# Substitutions in a minibinder against a DUF192 domain-containing protein

The target was a DUF192 domain-containing protein from Alcanivoracaceae.

Target sequence: MRVRVDDRPTLICAEAARHYRRRLVGLIGRARLAPDQALWIPHCRSIHMFFMRFAIDAVFLDAHGRVLRVHAGLKPWRTATVWRARSVLELAVGTAADLGIKENSHVQIVADSNADRAAQRLRL

Starting minibinder: MEGYLRRAERIVDQIKMSNFVRLAKRLLRIFLRMKYEYRDDDQYVTLIDLGITPSRLGLIMAAGPFNEAMLRGAKGSYRRIIADIRRLAREKAQ

The predicted pose of the binder on its target:
Amino acid sequence: MRVRVDDRPTLICAEAARHYRRRLVGLIGRARLAPDQALWIPHCRSIHMFFMRFAIDAVFLDAHGRVLRVHAGLKPWRTATVWRARSVLELAVGTAADLGIKENSHVQIVADSNADRAAQRLRL
Amino acid sequence: MEGYLRRAERIVDQIKMSNFVRLAKRLLRIFLRMKYEYRDDDQYVTLIDLGITPSRLGLIMAAGPFNEAMLRGAKGSYRRIIADIRRLAREKAQ
């Protein structure tokens, strides 16, 4: 999946955390999140950083992809909750600023092209 | 609500490496009771679920590489979540 900001493409590739185990574990076990990688957690208003080894930028989105809040540099062992949020995009620290993501920005998480999706399925 | 929070705080204060598994299980039971009692309030359930999570993940981690830094992090997490729930309770009383 690709991330777009205010209708502009970015180099950010997002993984979707759709299952309970992925949502619970998140990025635990990783030493870092690469600058071009993201984790998108649908149906989410609250995240945790328990047992994490690095900080992230957490972008809270409404149902339409509008940015409700940005928690820049959210540290290990912390949590963040945004009551109106419907999903969260987790980015490498500093990425939200680099992409100009702030409150009221519009973030889209779009499927790759049909050809790209077919290629991804074959690699699995 | 305050009764659950005070009980949970006392348990968190007693946590050390030698008793983490036992006390994390006690905290888990307290948060699960809180979740049931306040199950009709979505805001409480959201925060209570965050309080369940350090116990679930901590019990998994305790079977492997669990150290003092993780213990301190888990204790801090419990305390922050308890404070968040207390703050929510005060807001609802206004």
């Amino acid at each position: 999946m690709r991330v777009r900001v205010d209708d502009r493409p970015t180099l950010i590739c997002a993984e979707a955390a759709r299952h309970y185990r992925r949502r619970l574990v998140g990025l635990i076990g990783r030493a870092r999140l690469a600058p071009d990688q993201a984790l998108w957690i649908p149906h989410c208003r609250s995240i945790h950083m328990f047992f994490m080894r690095f900080a992230i930028d957490a972008v809270f989105l409404d149902a339409h992809g509008r940015v409700l809040r940005v928690h820049a540099g959210l540290k290990p062992w912390r949590t963040a909750t945004v009551w109106r949020a419907r999903s969260v995009l987790e980015l490498a620290v500093g990425t939200a600023a680099d992409l100009g993501i702030k409150e009221n920005s519009h973030v889209q998480i779009v499927a790759d092209s049909n050809a790209d999706r077919a290629a991804q399925r074959l690699r699995l | 609500m305050e009764g659950y929070l005070r009980r949970a705080e006392r348990i968190v204060d007693q946590i050390k490496m030698s008793n983490f598994v036992r006390l994390a299980k006690r905290l888990l039971r307290i948060f699960l009771r809180m979740k049931y009692e306040y199950r009709d309030d979505d805001q409480y359930v959201t925060l209570i679920d965050l309080g369940i999570t350090p116990s679930r993940l901590g019990l998994i981690m305790a079977a492997g590489p669990f150290n003092e830094a993780m213990l301190r992090g888990a204790k801090g997490s419990y305390r922050r979540i308890i404070a968040d729930i207390r703050r929510l309770a005060r807001e609802k009383a206004q």

Every structure and every effect on binding described here came from computation, not from experiment.

## A74E

Our model estimated that A74E greatly diminished binding relative to the starting design. Ala74, on the binder's helix 4, had only grazed the target's Trp77, and with glutamate there the binder could not be placed reliably. A longer, charged side chain probably fitted poorly beside the indole ring. The starting design remained the running best.

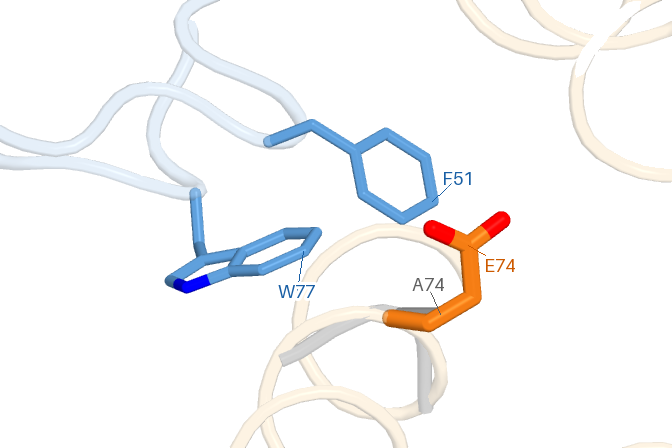
A74E laid onto the earlier design's pose, with the old side chain gray, the new one orange, and the target's Phe51 and Trp77 blue. Only one of the repeated predictions is pictured each time, with dashes for its possible hydrogen bonds; a bond that most other predictions lack is treated as absent in the text.

## A69I

With the running best as the baseline, A69I lowered predicted affinity. Ala69 was another helix 4 residue at the fringe of the target's Trp77. The mutant gave no trustworthy complex, so crowding by the branched side chain was only a guess. Alanine stayed.

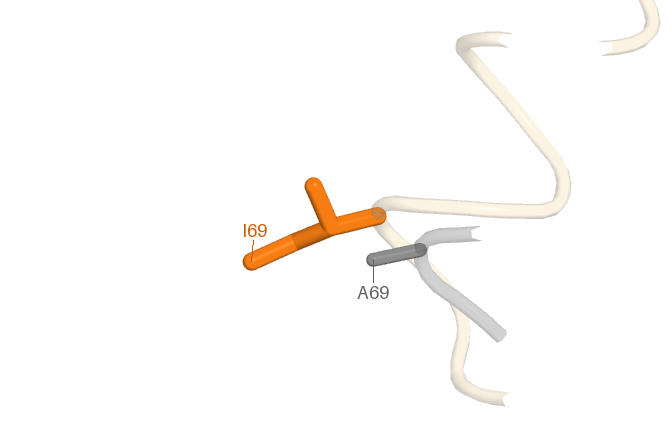
A69I, with no target residue near enough to be drawn.

## L50E, R80D and I81T

In silico, the affinity of the L50E, R80D and I81T mutant fell far below that of the running best. On helix 3, the binder's Leu50 had rested against the target's Ser46 and Thr79, while on helix 4, Arg80 lay along the target's Arg78 and Ile81 met its Phe50.

Aspartate might have relieved the repulsion between the arginines, but no dependable binding mode emerged. Making two hydrophobic contact residues polar may have outweighed any such gain. All three substitutions were dropped.

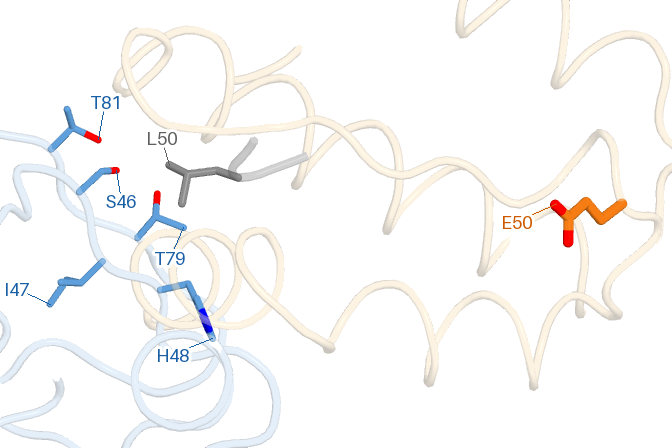
L50E laid onto the earlier design's pose, near the target's Ser46, His48, Thr79 and Thr81.

## T46V, R56K and M61E

Our model estimated that T46V, R56K and M61E together sharply weakened binding. Along the binder's helix 3, Thr46 had touched the target's Arg45 and Trp83, Arg56 had hydrogen-bonded to its Tyr20, and Met61 had leaned on its Phe51. The mutant's position was too uncertain to interpret. Losing a hydroxyl, shortening a hydrogen-bond donor or putting a carboxylate beside an aromatic ring could each have contributed, and the set was discarded.

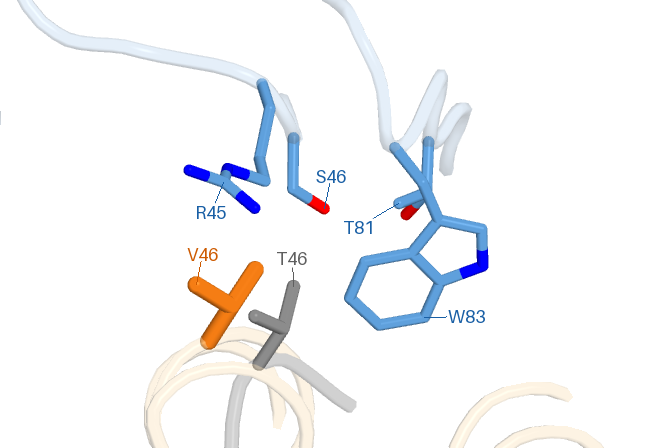
T46V with the target's Arg45, Ser46, Thr81 and Trp83.

## P54I

Against the running best, P54I raised predicted affinity by a large margin. Pro54, within the binder's helix 3, had contacted only the target's Phe50, whereas isoleucine reached both Phe50 and Phe51. Elsewhere, the binder's Asp42 gained a backbone hydrogen bond to the target's Arg45, and its Met70 lost contact with the target's Trp77.

Isoleucine plausibly covered the aromatic pair better. It also restored the backbone NH that proline lacks, which may have steadied the helix. This mutant became the running best.

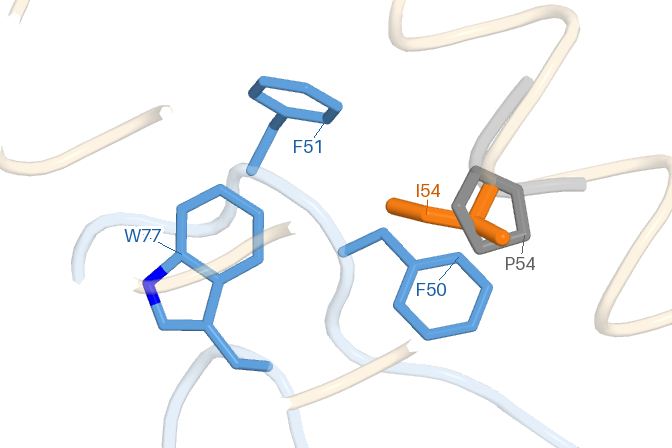
P54I beside the target's Phe50, Phe51 and Trp77.

## T46L

In silico, the T46L mutant's affinity declined steeply. In the running best, the binder's Thr46 hydrogen-bonded to the target's Arg45 and sat against its Trp83. Leucine touched both, along with the target's Ser46 and Thr81, but could not supply that hydrogen bond, and the backbone bond from the binder's Asp42 to Arg45 also disappeared. Broader packing apparently did not repay the lost polar interactions, so threonine was kept.

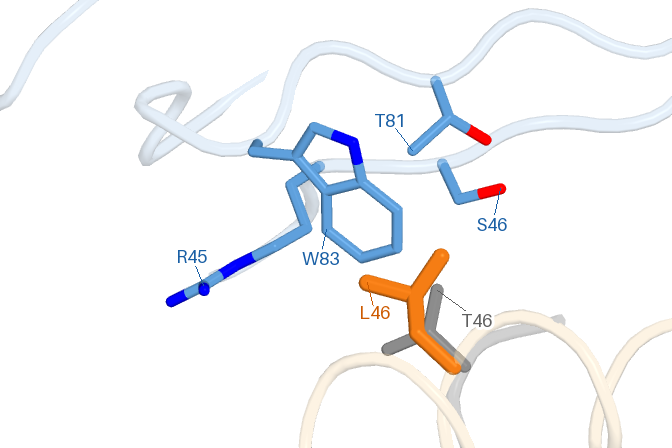
T46L among the target's Arg45, Ser46, Thr81 and Trp83.

## L47M, A69W and G73W

Our model estimated that L47M, A69W and G73W severely diminished binding. The binder's Leu47 had lain against the target's Trp83, while Ala69 and Gly73 just brushed the target's Trp77. No convincing complex was found for the mutant. Two indoles in place of very small residues may have overfilled this edge, consistent with A69I, although the methionine's effect could not be separated. None was retained.

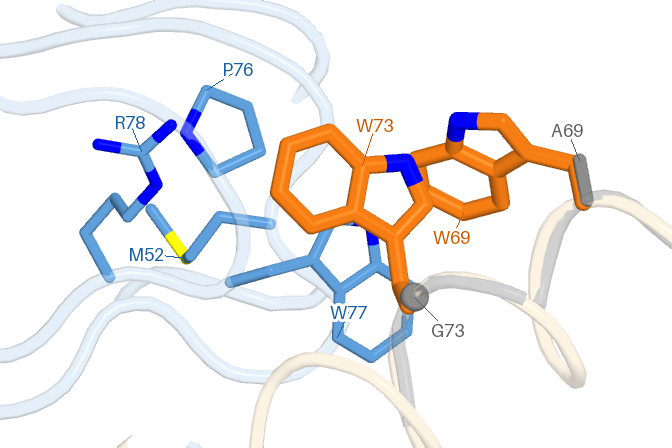
G73W and A69W laid onto the earlier design's pose, near the target's Met52, Pro76, Trp77 and Arg78.

## D42S

With the running best as the baseline, D42S left predicted affinity about where it was. Asp42, on the binder's helix 3, had made a salt bridge and a backbone hydrogen bond with the target's Arg45. Serine preserved the backbone bond and replaced the salt bridge with a hydrogen bond, suggesting that a neutral polar partner was enough. With nothing gained, aspartate stayed.

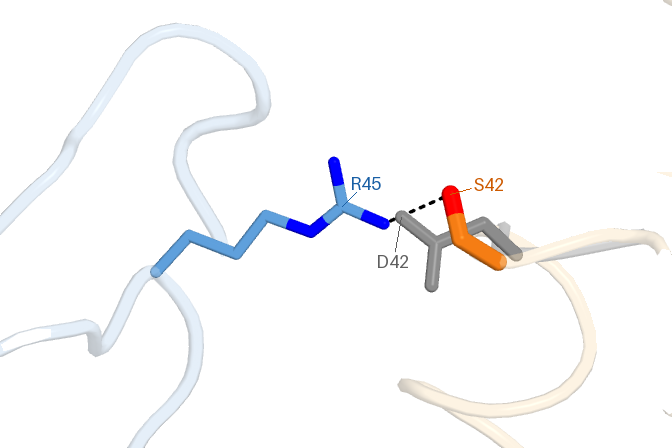
D42S next to the target's Arg45.

## Q43M, G73S and R80L

In silico, the Q43M, G73S and R80L mutant's affinity declined relative to the running best. The binder's Met43 met the target's Trp83 as glutamine had, and its Ser73 and Met70 now pressed against the target's Trp77. Leucine at binder position 80 kept the contact with the target's Arg78 without the charge repulsion, but gave up arginine's hydrogen bond to the Trp77 backbone.

The binder's Ile54 also slipped off the target's Phe51. These losses may have outweighed the new packing, and the mutant was set aside.

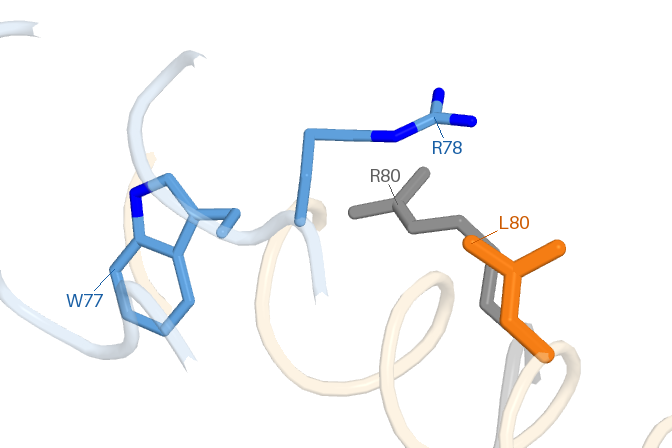
R80L with the target's Trp77 and Arg78.

## T46Y

Our model estimated that T46Y cut binding heavily. The tyrosine hydrogen-bonded to the target's Ser46 and Thr81 in place of threonine's contacts with Arg45 and Trp83. In addition, the binder's Asp42 lost both its links to the target's Arg45, and its Leu47 came away from Trp83. As with leucine, a larger residue seemed to make its own contacts at its neighbours' expense. Threonine again remained.

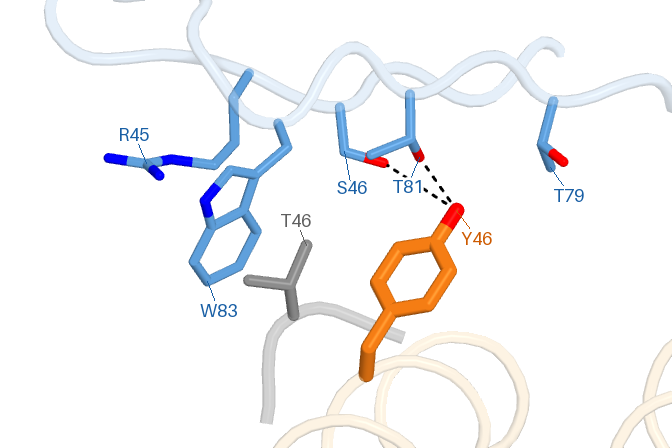
T46Y with the target's Arg45, Ser46, Thr79, Thr81 and Trp83.

## I54L, M61K and A63K

Compared with the running best, I54L, M61K and A63K together raised predicted affinity. The binder's Leu54 stayed on the target's Phe50 but no longer reached Phe51. Its Lys61 lay against Phe51 as methionine had, presumably through the aliphatic part of the side chain, and binder position 63 made no consistent target contact before or after.

The contacts did not explain the gain. Leucine's preference for helices or a more polar surface might have helped, but no single substitution could be credited. All three were carried into the new running best.

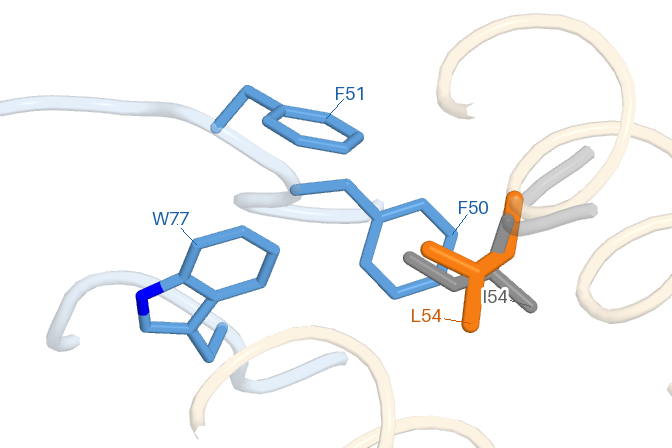
I54L beside the target's Phe50, Phe51 and Trp77.

## D42S in the Leu54 background

In silico, the D42S mutant's affinity was on par with the new running best. Serine again held the backbone hydrogen bond to the target's Arg45 and exchanged the salt bridge for a hydrogen bond. This supported the idea that the charge was dispensable here, though the binder kept Asp42.

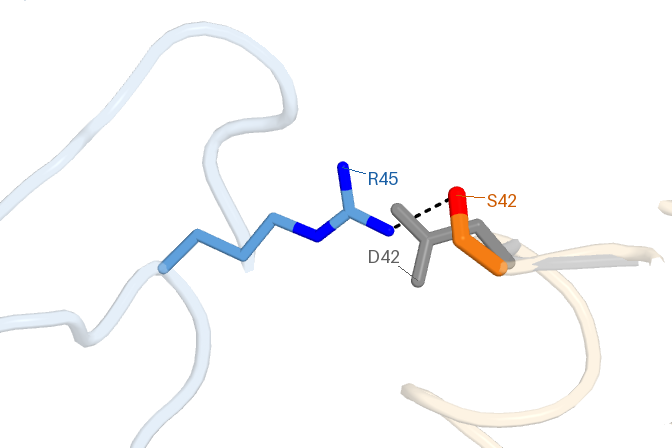
D42S and the target's Arg45.

## D42E, F66M and S77I

Our model estimated that D42E, F66M and S77I greatly reduced binding. The binder's Asp42 had paired with the target's Arg45, and its loop residue Phe66 with the target's Phe51. Ser77, on helix 4 of the binder, had tucked against the target's Phe50 while hydrogen-bonding to the backbone of its Trp77.

The mutant could not be positioned with confidence and was dropped. Isoleucine's extra bulk and missing hydroxyl offered one explanation, but the other substitutions may have mattered as much.

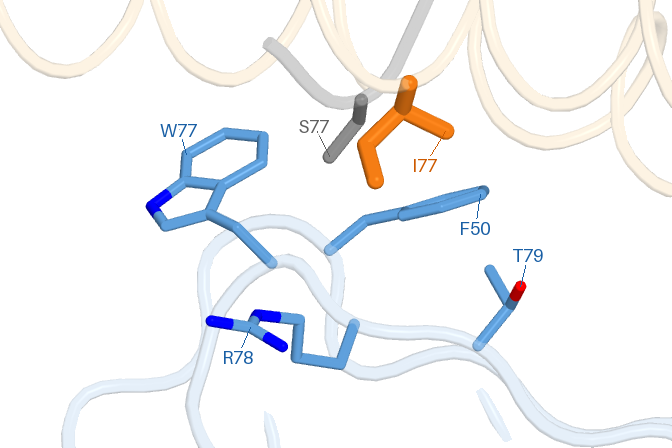
S77I among the target's Phe50, Trp77, Arg78 and Thr79.

## T46S, L54W and R80E

With the running best as the baseline, T46S, L54W and R80E lowered predicted affinity drastically. The original binder residues had engaged separate parts of the target: Thr46 its Arg45 and Trp83, Leu54 its Phe50, and Arg80 its Arg78. No reliable arrangement was found afterwards. Tryptophan may have been too large for the space beside Phe50, and any benefit from reversing the charge at position 80 was again impossible to judge. The running best stood.

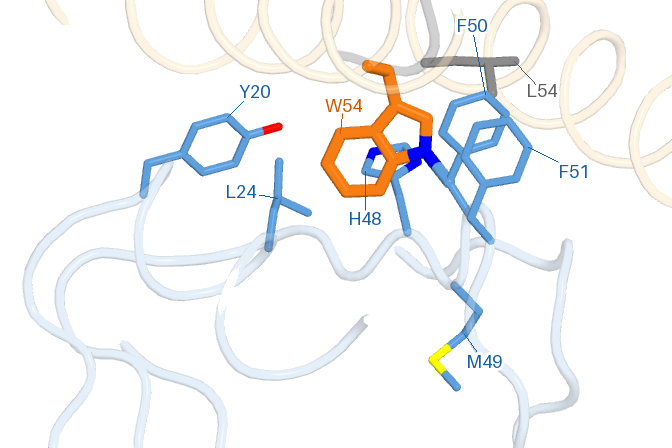
L54W with the target's Tyr20, Leu24, His48, Phe50 and Phe51.

## L54M, I81Y and D84A

In silico, the L54M, I81Y and D84A mutant's affinity dropped far below the running best's. The binder's Met54 reached the target's Phe51 as well as Phe50, but Tyr81 lost isoleucine's hold on Phe50, and Ala84 lost aspartate's glancing contact with the target's Thr79. The lost packing at position 81 was a plausible cause, though it was not tested alone. Reaching both phenylalanines from position 54 was evidently no guarantee, and the mutant was not kept.

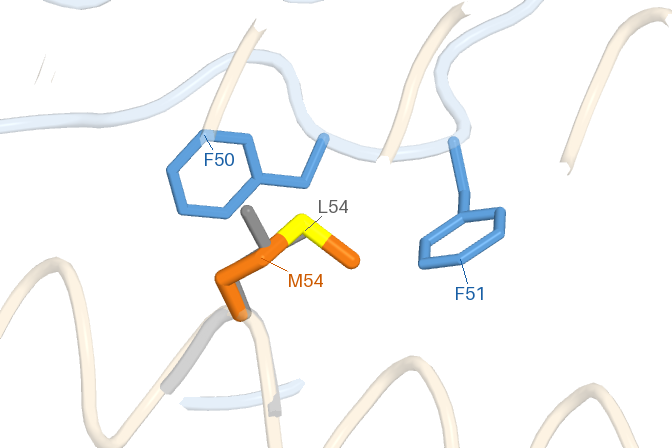
L54M against the target's Phe50 and Phe51.

## F66W

Our model estimated that F66W did not appreciably change binding. Tryptophan in this binder loop rested on the target's Phe51, as phenylalanine had. The site seemed to have room for a larger ring but offered it no new partner, so Phe66 stayed.

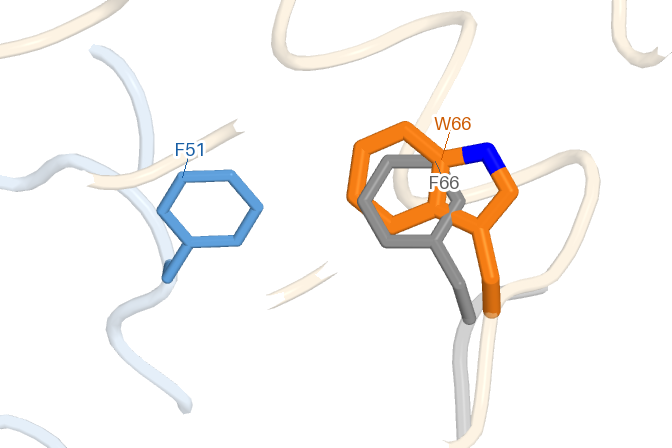
F66W beside the target's Phe51.

## L57W, K61Y and S77N

Relative to the running best, L57W, K61Y and S77N strongly lowered predicted affinity. Leu57, on the binder's helix 3, had bridged the target's Leu24, Ile28, Phe50 and Phe51. Tryptophan picked up the target's Val25 but left Leu24 and Phe50. The binder's Tyr61 added a contact with the target's Ile28, and its Asn77 kept serine's interactions while joining Met70 against the target's Trp77.

Meanwhile, the binder's Phe66, Arg80 and Ile81 lost their packing against the target's Phe51, Arg78 and Phe50, respectively. The larger side chains appeared to disturb an already close fit, and none was carried forward.

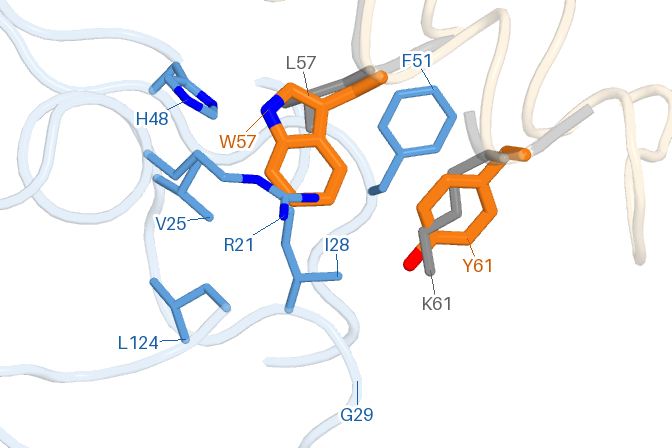
L57W and K61Y with target residues including Val25, Ile28, His48 and Phe51.

## L54K

In silico, the L54K mutant's affinity declined sharply from the running best. The binder's Leu54 had sat against the target's Phe50, and with lysine there no credible complex was obtained. The likeliest reading was that a charge was costly in this hydrophobic spot, whereas lysine at binder position 61 could perhaps turn its amine towards solvent. Leucine was retained.

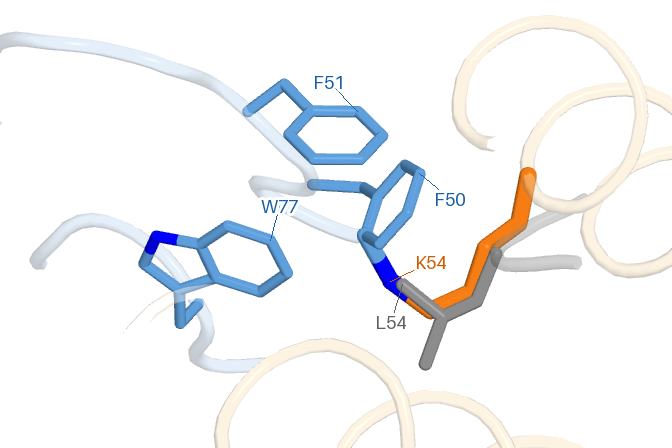
L54K near the target's Phe50, Phe51 and Trp77.

## The final design and what the target wants

The overall best design came from the I54L, M61K and A63K mutant and differed from the start by P54L, M61K and A63K. Its predicted binding was far better than the starting design's, and its interface was modelled with confidence.

Final sequence: MEGYLRRAERIVDQIKMSNFVRLAKRLLRIFLRMKYEYRDDDQYVTLIDLGITLSRLGLIKAKGPFNEAMLRGAKGSYRRIIADIRRLAREKAQ

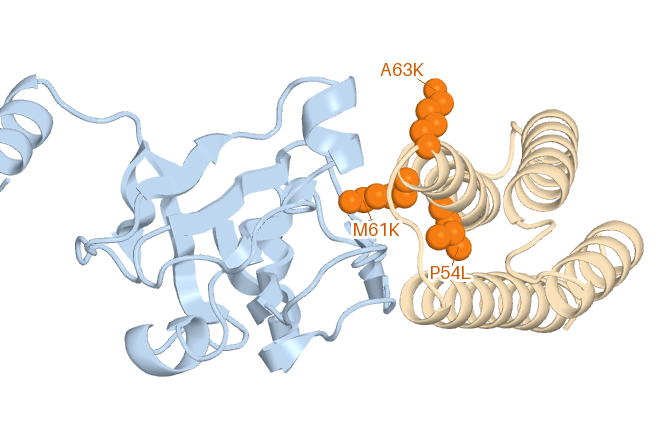
The whole final complex, with the target pale blue, the binder pale orange, and side chains that differ from the start as orange spheres.

The predictions favored a close hydrophobic fit around the target's Phe50 and Phe51. On the binder, Thr53, Leu54, Ser77 and Ile81 surrounded the first ring, Lys61, Phe66 and Met70 met the second, and Leu57 touched both. The clearest preference was for a medium-sized aliphatic residue, isoleucine or leucine, at binder position 54, rather than proline or lysine. Position 66 accepted either phenylalanine or tryptophan.

Near the target's Arg45, they favored small polar binder residues: aspartate or serine at 42 and threonine at 46, with Gln43 and Leu47 alongside on the target's Trp83. Beside the target's Trp77, they favored keeping alanine at binder positions 69 and 74.

The changes to avoid, on these predictions, were bulk at binder positions 46 and 69, glutamate at 74 and lysine at 54. Replacing the binder's Leu50, Leu57, Ser77, Arg80 or Ile81 also fared poorly, but was only tried alongside other substitutions. Added contacts did not improve modelled binding when they displaced the hydrogen bonds to the target's Arg45 or the packing around its Phe50.